Nanobody replacements against a NIPSNAP family protein

The target is a NIPSNAP family protein from Actinomycetes: MFYEIRRENGFPGKGDDLARSMADQVIPVHEANGMTVLGSFRIPDEDAVVWIRRFTSVAEKVEILEAVHESAEWQGIEEAVAGVVKNSETTRLEALPGSALQ

The starting nanobody, numbered sequentially like the target: QVQLQESGGGLVQAGESLRLSCAASGGTLSIFAMGWFRQAPGKEREFVASIFWSSGRTYAMDFVKGRFTISRDNSKNTLYLQMNSLKPEDTAVYYCAAEDDWFFPWRAEGPNYWGQGTQVTVSS

The predicted pose of the binder on its target:
């Protein structure tokens, strides 16, 4: 089991559009395809969103991402998302002993 | 980290075939997709084709459909691009790419790992 913190960097001036797209479209599509999303956050002074994901294994992550990319829901929003997300950064995390997220 | 090494490029005549290979090494268990991009002189890098690593399902641009075939050998961690009926407009540096967290398979900003490129030159 591992976690990821992922930052979506939006195009300049697109922070509000990015936040709406992430909350209303991107994250729900990922959750509908089996992803466990623990939280999502707007960074107040940037055109950026951070979200935290949990996976039981690397194989599960690969299966979920394949399912998202093949879904009609993703294909229907893909161009709109491409207009607000410039690039992304992902960091793998493991829970510390005593963390509320295990 | 994932490392990618392309091979198989070269100079060929129009109408001929060429097969590109891309060997992946390092932390390859996280890869869910691999693909090919190309860049002609003075142009932006453009998507050619990709393959989902576990399922083998493919995604390719219309301009190469029927001429290029993407495939992989999971046991060798190797991606292939079979290029048939080559045209002078296919002349480009071809790049192998791998993705462990891709939003946009058709967009060069997505892949986290890139090879050095292999030159394909098609003379008329």
């Amino acid at each position: 089991m591992f976690y990821e913190i992922r930052r979506e960097n939006g195009f300049p001036g697109k922070g509000d559009d990015l936040a709406r797209s992430m909350a209303d479209q991107v994250i729900p599509v990922h959750e509908a395809n089996g992803m466990t999303v623990l939280g999502s956050f707007r960074i107040p002074d940037e055109d950026a969103v951070v979200w935290i994901r949990r996976f039981t294994s690397v194989a599960e992550k690969v299966e979920i991402l394949e399912a998202v990319h093949e879904s009609a829901e993703w294909q229907g929003i893909e161009e709109a998302v491409a207009g607000v997300v410039k690039n992304s950064e992902t960091t793998r995390l493991e829970a510390l002993p005593g963390s509320a997220l295990q | 980290q994932v490392q990618l090494q392309e091979s198989g490029g070269g100079l060929v005549q129009a109408g001929e075939s060429l097969r590109l290979s891309c060997a992946a090494s390092g932390g390859t268990l996280s890869i869910f997709a691999m693909g090919w991009f190309r860049q002609a002189p003075g142009k932006e890098r453009e998507f050619v084709a990709s393959i989902f690593w576990s399922s083998g399902r493919t995604y390719a641009m219309d301009f190469v459909k029927g001429r290029f075939t993407i495939s992989r050998d999971n046991s060798k961690n190797t991606l292939y691009l079979q290029m048939n009926s080559l045209k002078p407009e296919d002349t480009a540096v071809y790049y192998c790419a791998a993705e462990d967290d891709w939003f946009f398979p058709w967009r060069a900003e997505g892949p986290n790992y890139w090879g050095q490129g292999t030159q394909v030159t098609v003379s008329s």

All structures and binding effects here are computed, not measured.

Problem: Binder D101 forms salt bridges with target R6, R53 and K61, while binder E109 grazes target K86. What follows from D to R at position 101 and E to D at position 109?

Solution: The pair is expected to hurt badly, leaving the starting design as the incumbent. No reliable complex emerges, plausibly because arginine faces positive charges that aspartate complemented.

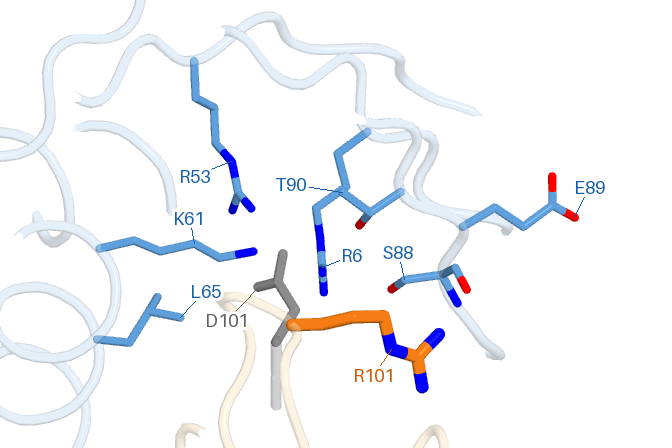
D to R at position 101, overlaid on the earlier pose near target R6, R53 and K61 (old side chain gray, new orange, target blue). Only one of the repeated predictions is pictured each time, with dashes for its possible hydrogen bonds; only those that persist from model to model count as bonds in the text.

Problem: In CDR1, F32 rests against target V62, L65 and H69. What does F to L at position 32 do?

Solution: The variant is predicted to bind more tightly and becomes the incumbent. Leucine meets target L65 and E66, and binder R57 gains a hydrogen bond to the target's H69 backbone. A smaller hydrophobic group may fit this helix better.

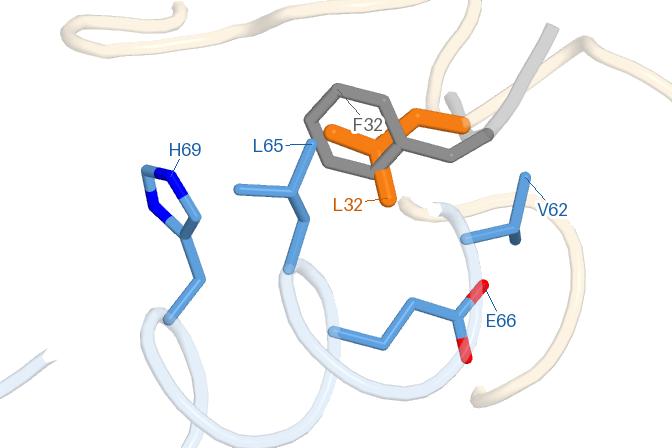
F to L at position 32, with target V62, L65, E66 and H69.

Problem: Binder L29 and I31 skim target V62, and binder S54 hydrogen-bonds to target E66. How do L to I at position 29, I to V at position 31 and S to N at position 54 fare?

Solution: Predicted binding is essentially unchanged, so the incumbent stays. Positions 29 and 31 remain peripheral, and asparagine keeps the backbone hydrogen bond to target E66, perhaps the one that matters.

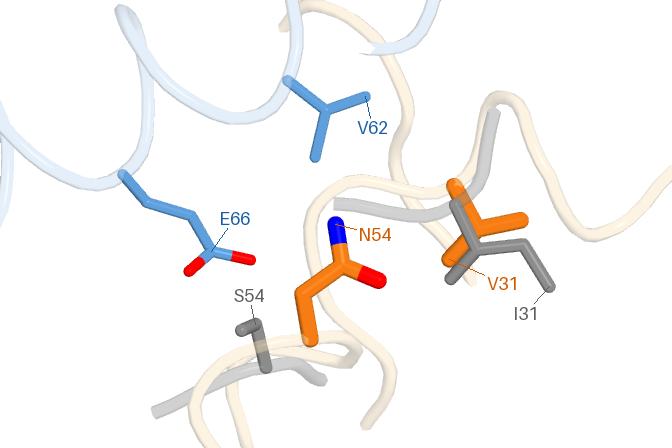
S to N at position 54 and I to V at position 31, with target V62 and E66.

Problem: Binder L32 touches target L65 and E66, R57 contacts target H69 and E70, and R107 hydrogen-bonds to the target backbone at A82, V85 and K86. What about L to Y at position 32, R to S at position 57 and R to Q at position 107?

Solution: Together they are predicted to weaken binding sharply and are discarded. The complex cannot be modelled with confidence. Added bulk at 32 or the loss of either arginine could be responsible.

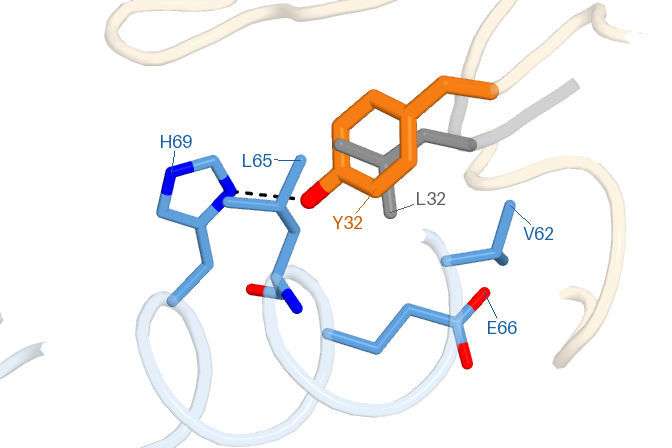
L to Y at position 32, with target V62, L65, E66 and H69.

Problem: Binder S55 hydrogen-bonds to target E70, and binder R107 to the backbone around target V85. What comes of S to T at position 55 and R to L at position 107?

Solution: This trial is predicted to impair binding, and the incumbent stands. Threonine keeps its bond, but leucine only brushes target V85 and K86. Its inability to donate side-chain hydrogen bonds is the likelier cause.

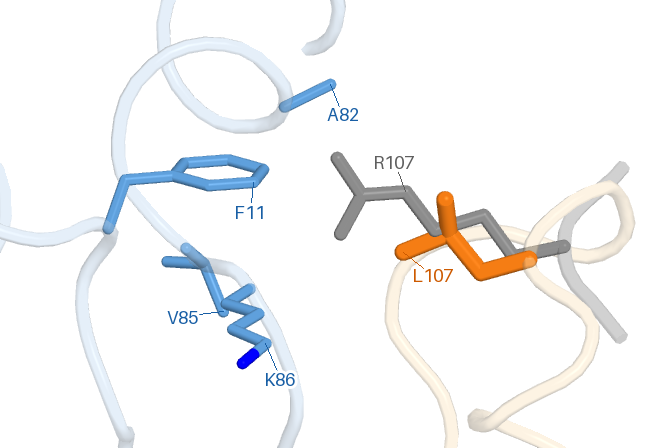
R to L at position 107, with target F11, A82, V85 and K86.

Problem: In CDR3, D100 lightly contacts target K61 and L65. Does D to Q at position 100 matter?

Solution: It is expected to make little difference and is not kept. Glutamine is equally detached, suggesting that charge here contributes little.

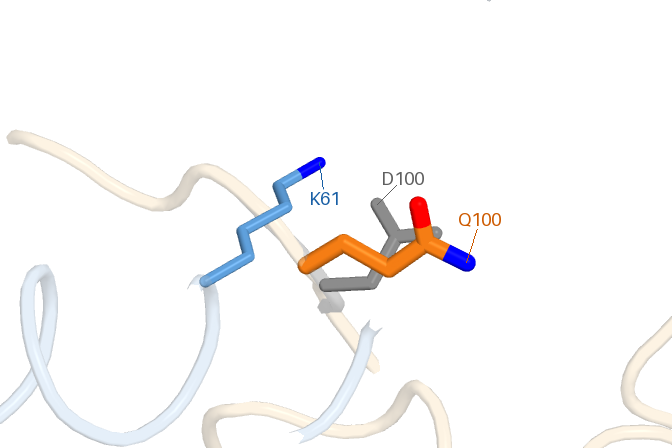
D to Q at position 100, with target K61.

Problem: Binder L29 skims target V58 and V62, F52 leans on target H69, and S54 hydrogen-bonds to target E66. What results from L to V at position 29, F to L at position 52 and S to L at position 54?

Solution: The set is predicted to strengthen binding and is carried forward. Binder L52 lies against target E66, H69 and E70, and L54 against target V62 and E66. Binder W53 and S55 gain backbone hydrogen bonds to that E66. CDR2 seems to settle closer to the helix, though no single replacement can be credited.

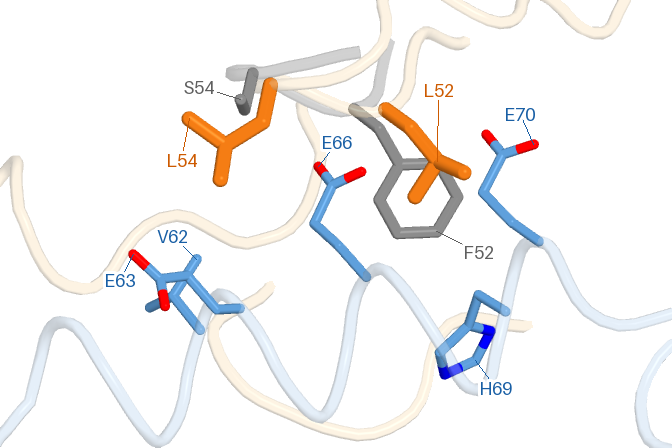
S to L at position 54 and F to L at position 52, with target V62, E66, H69 and E70.

Problem: In the incumbent, F103 only grazes target H69 and W74. What is the effect of F to D at position 103?

Solution: The variant is predicted to bind far more weakly and is dropped. It yields no trustworthy pose. Those light contacts do not explain this, but the starting design placed F103 in a largely hydrophobic pocket, where burying a charge would be costly.

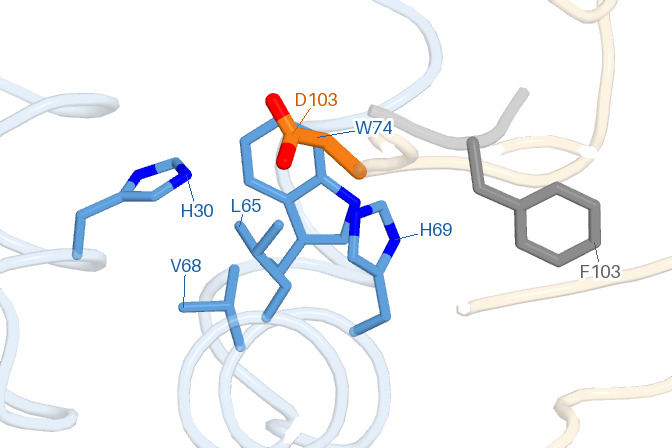
F to D at position 103, overlaid on the earlier pose near target H30, H69 and W74.

Problem: Binder L52 lies along target E66, H69 and E70, and R107 bonds to the target backbone. What about L to M at position 52 and R to K at position 107?

Solution: Predicted binding holds steady, and neither is adopted. Methionine still meets target E66 and H69, and lysine bonds to the target's A82 backbone, so each probably preserves enough of the old role.

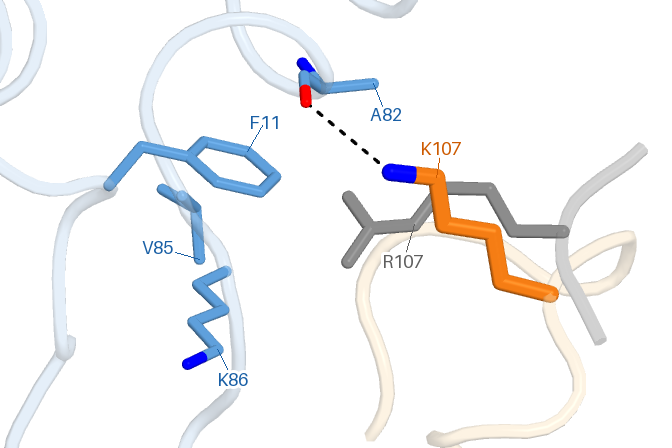
R to K at position 107, with target F11, A82, V85 and K86.

Problem: Binder D100 is peripheral, whereas W102 now fills the pocket lined by target V26, H30, W51, W74 and V85. What happens with D to E at position 100 and W to G at position 102?

Solution: The pair is expected to help greatly and gives a new incumbent. Binder E100 stays peripheral, G102 makes a backbone hydrogen bond to target H69, and binder F103 occupies the pocket. Glycine may relieve competition between neighboring aromatic rings, although it is not tested alone.

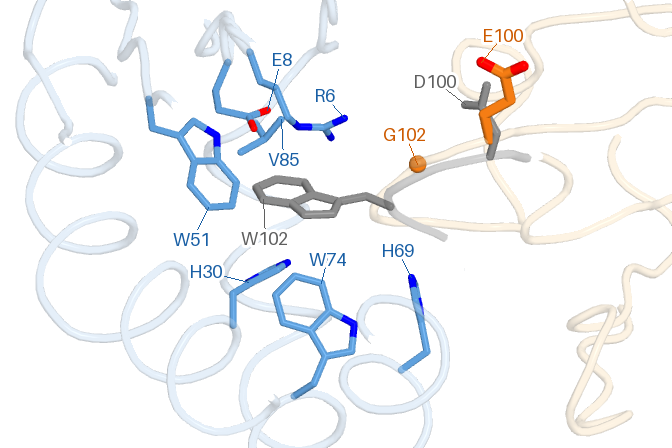
W to G at position 102 and D to E at position 100, with target H30, W51, H69 and W74.

Problem: Binder L52 touches target H69, L54 covers target V62 and E66, and Y59 skims target H69 and E78. How do L to R at position 52, L to G at position 54 and Y to K at position 59 fare?

Solution: They are expected to hurt and are set aside. Arginine gains a salt bridge with target E78, but glycine hardly reaches target E66, and binder W53 and S55 lose their backbone bonds to it. The looser fit apparently outweighs the new charge pairing.

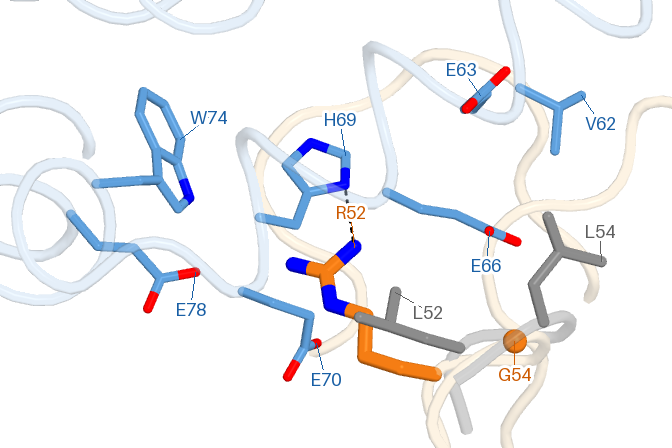
L to R at position 52 and L to G at position 54, with target V62, E66, H69 and E78.

Problem: Binder F103 sits among target R6, E8, V26, H30, W51, W74 and V85. What does F to L at position 103 do?

Solution: The prediction barely moves, and phenylalanine stays. Leucine retains contact with target W74 and V85. Given the aspartate result, hydrophobicity seems to matter more than aromaticity.

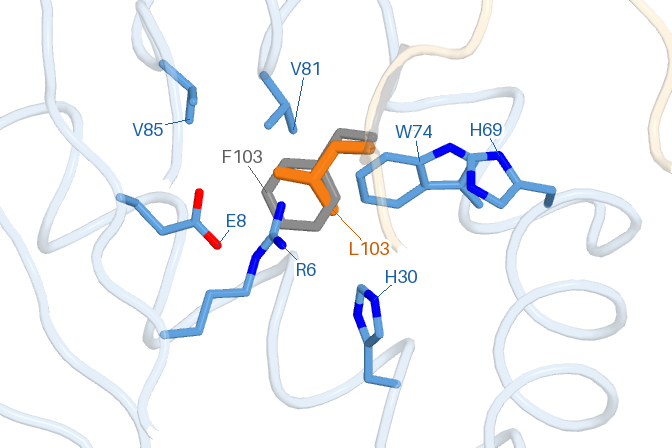
F to L at position 103, with target H30, W74 and V85.

Problem: Binder S30 grazes target V58 and V62, R57 contacts target H69, E70 and Q75, and W106 rests on target E78. What follows from S to W at position 30, R to S at position 57 and W to N at position 106?

Solution: The combination is predicted to impair binding severely and is rejected. Binder W30 reaches target F2, V58, K61 and R92, but the shorter residues at 57 and 106 give up packing, and binder D101 and G102 lose backbone hydrogen bonds. The new contacts may come at the expense of CDR3's seating.

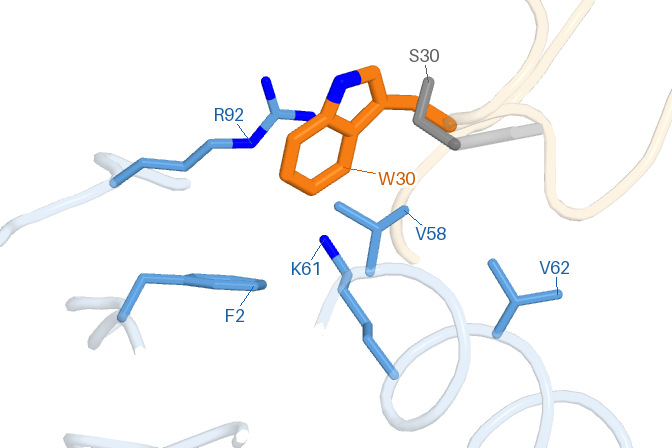
S to W at position 30, with target F2, V58, K61 and R92.

Problem: Binder D101 forms salt bridges with target R6 and K61, close to the like-charged target E4. What about D to Q at position 101?

Solution: Glutamine is predicted to weaken binding, so aspartate remains. Hydrogen bonds to target R6, K61 and T90 are present, but the salt bridges vanish. Their attraction likely outweighs any repulsion from target E4.

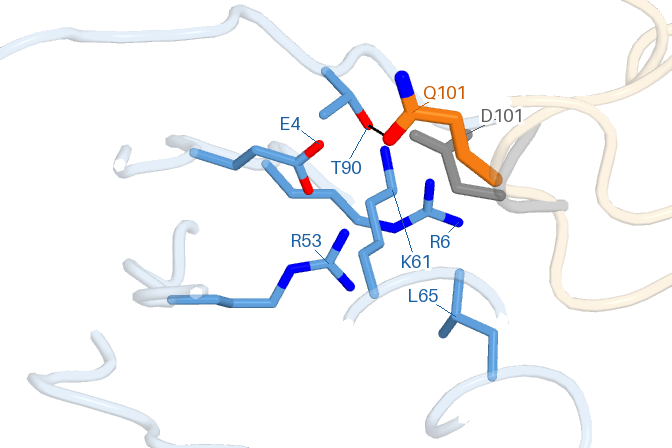
D to Q at position 101, with target E4, R6, K61 and T90.

Problem: Binder E100 skims target K61 and L65, while D101 pairs with target R6 and K61. What results from E to R at position 100 and D to Y at position 101?

Solution: This variant is predicted to bind much more weakly, leaving the incumbent in place. Tyrosine lies against target E4, K61 and T90 without salt bridges. Arginine stays peripheral, though its charge may compound that loss.

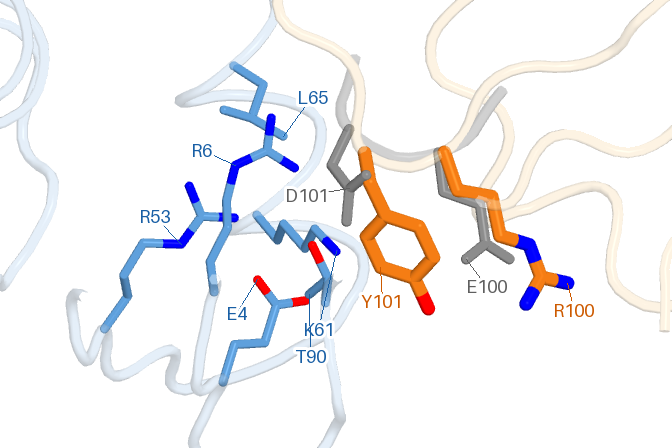
D to Y at position 101 and E to R at position 100, with target R6, R53 and K61.

Problem: Binder P105 touches target H69, while binder E99 and A108 make no lasting contact. What comes of E to T at position 99, P to L at position 105 and A to V at position 108?

Solution: The replacements are predicted to improve binding and are kept. Leucine still meets target H69, and binder L52 regains target E66 and E70, but other contacts fade. The contacts offer no clear explanation.

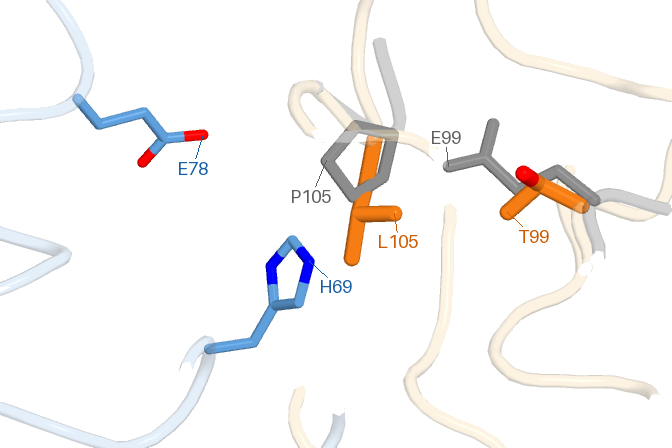
P to L at position 105 and E to T at position 99, with target H69 and E78.

This incumbent is the best design overall, with a confidently modelled interface, and is predicted to bind far more tightly than the start: QVQLQESGGGLVQAGESLRLSCAASGGTVSILAMGWFRQAPGKEREFVASILWLSGRTYAMDFVKGRFTISRDNSKNTLYLQMNSLKPEDTAVYYCAATEDGFFLWRVEGPNYWGQGTQVTVSS

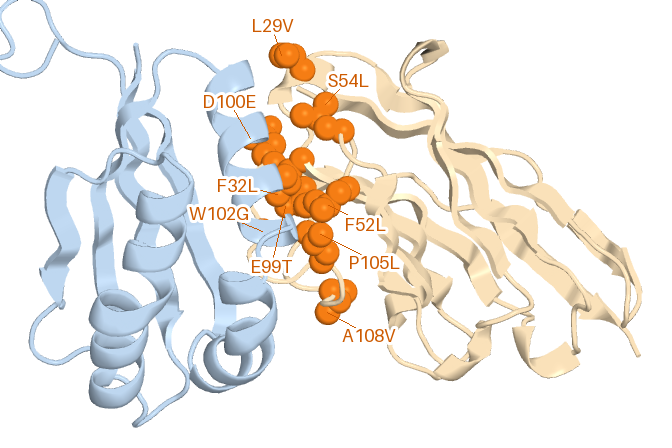
The final complex, with the target pale blue, the binder pale orange and changed side chains as orange spheres.

The predictions favor a binder with aspartate at 101 facing target R6 and K61, and a hydrophobic residue at 103 in the pocket around target W74 and V85, with glycine beside it at 102. They favor leucine-like side chains at binder 32, 52 and 54 along the target helix from V62 to E70, and arginine or lysine at 107 to bond with the backbone at target A82. Binder F104, against target V81 and A82, is never varied. The predictions argue against removing the negative charge at 101 or introducing one at 103. Less certainly, because the replacements come in groups, they discourage stripping the side chain at 54 or shortening R57 and W106.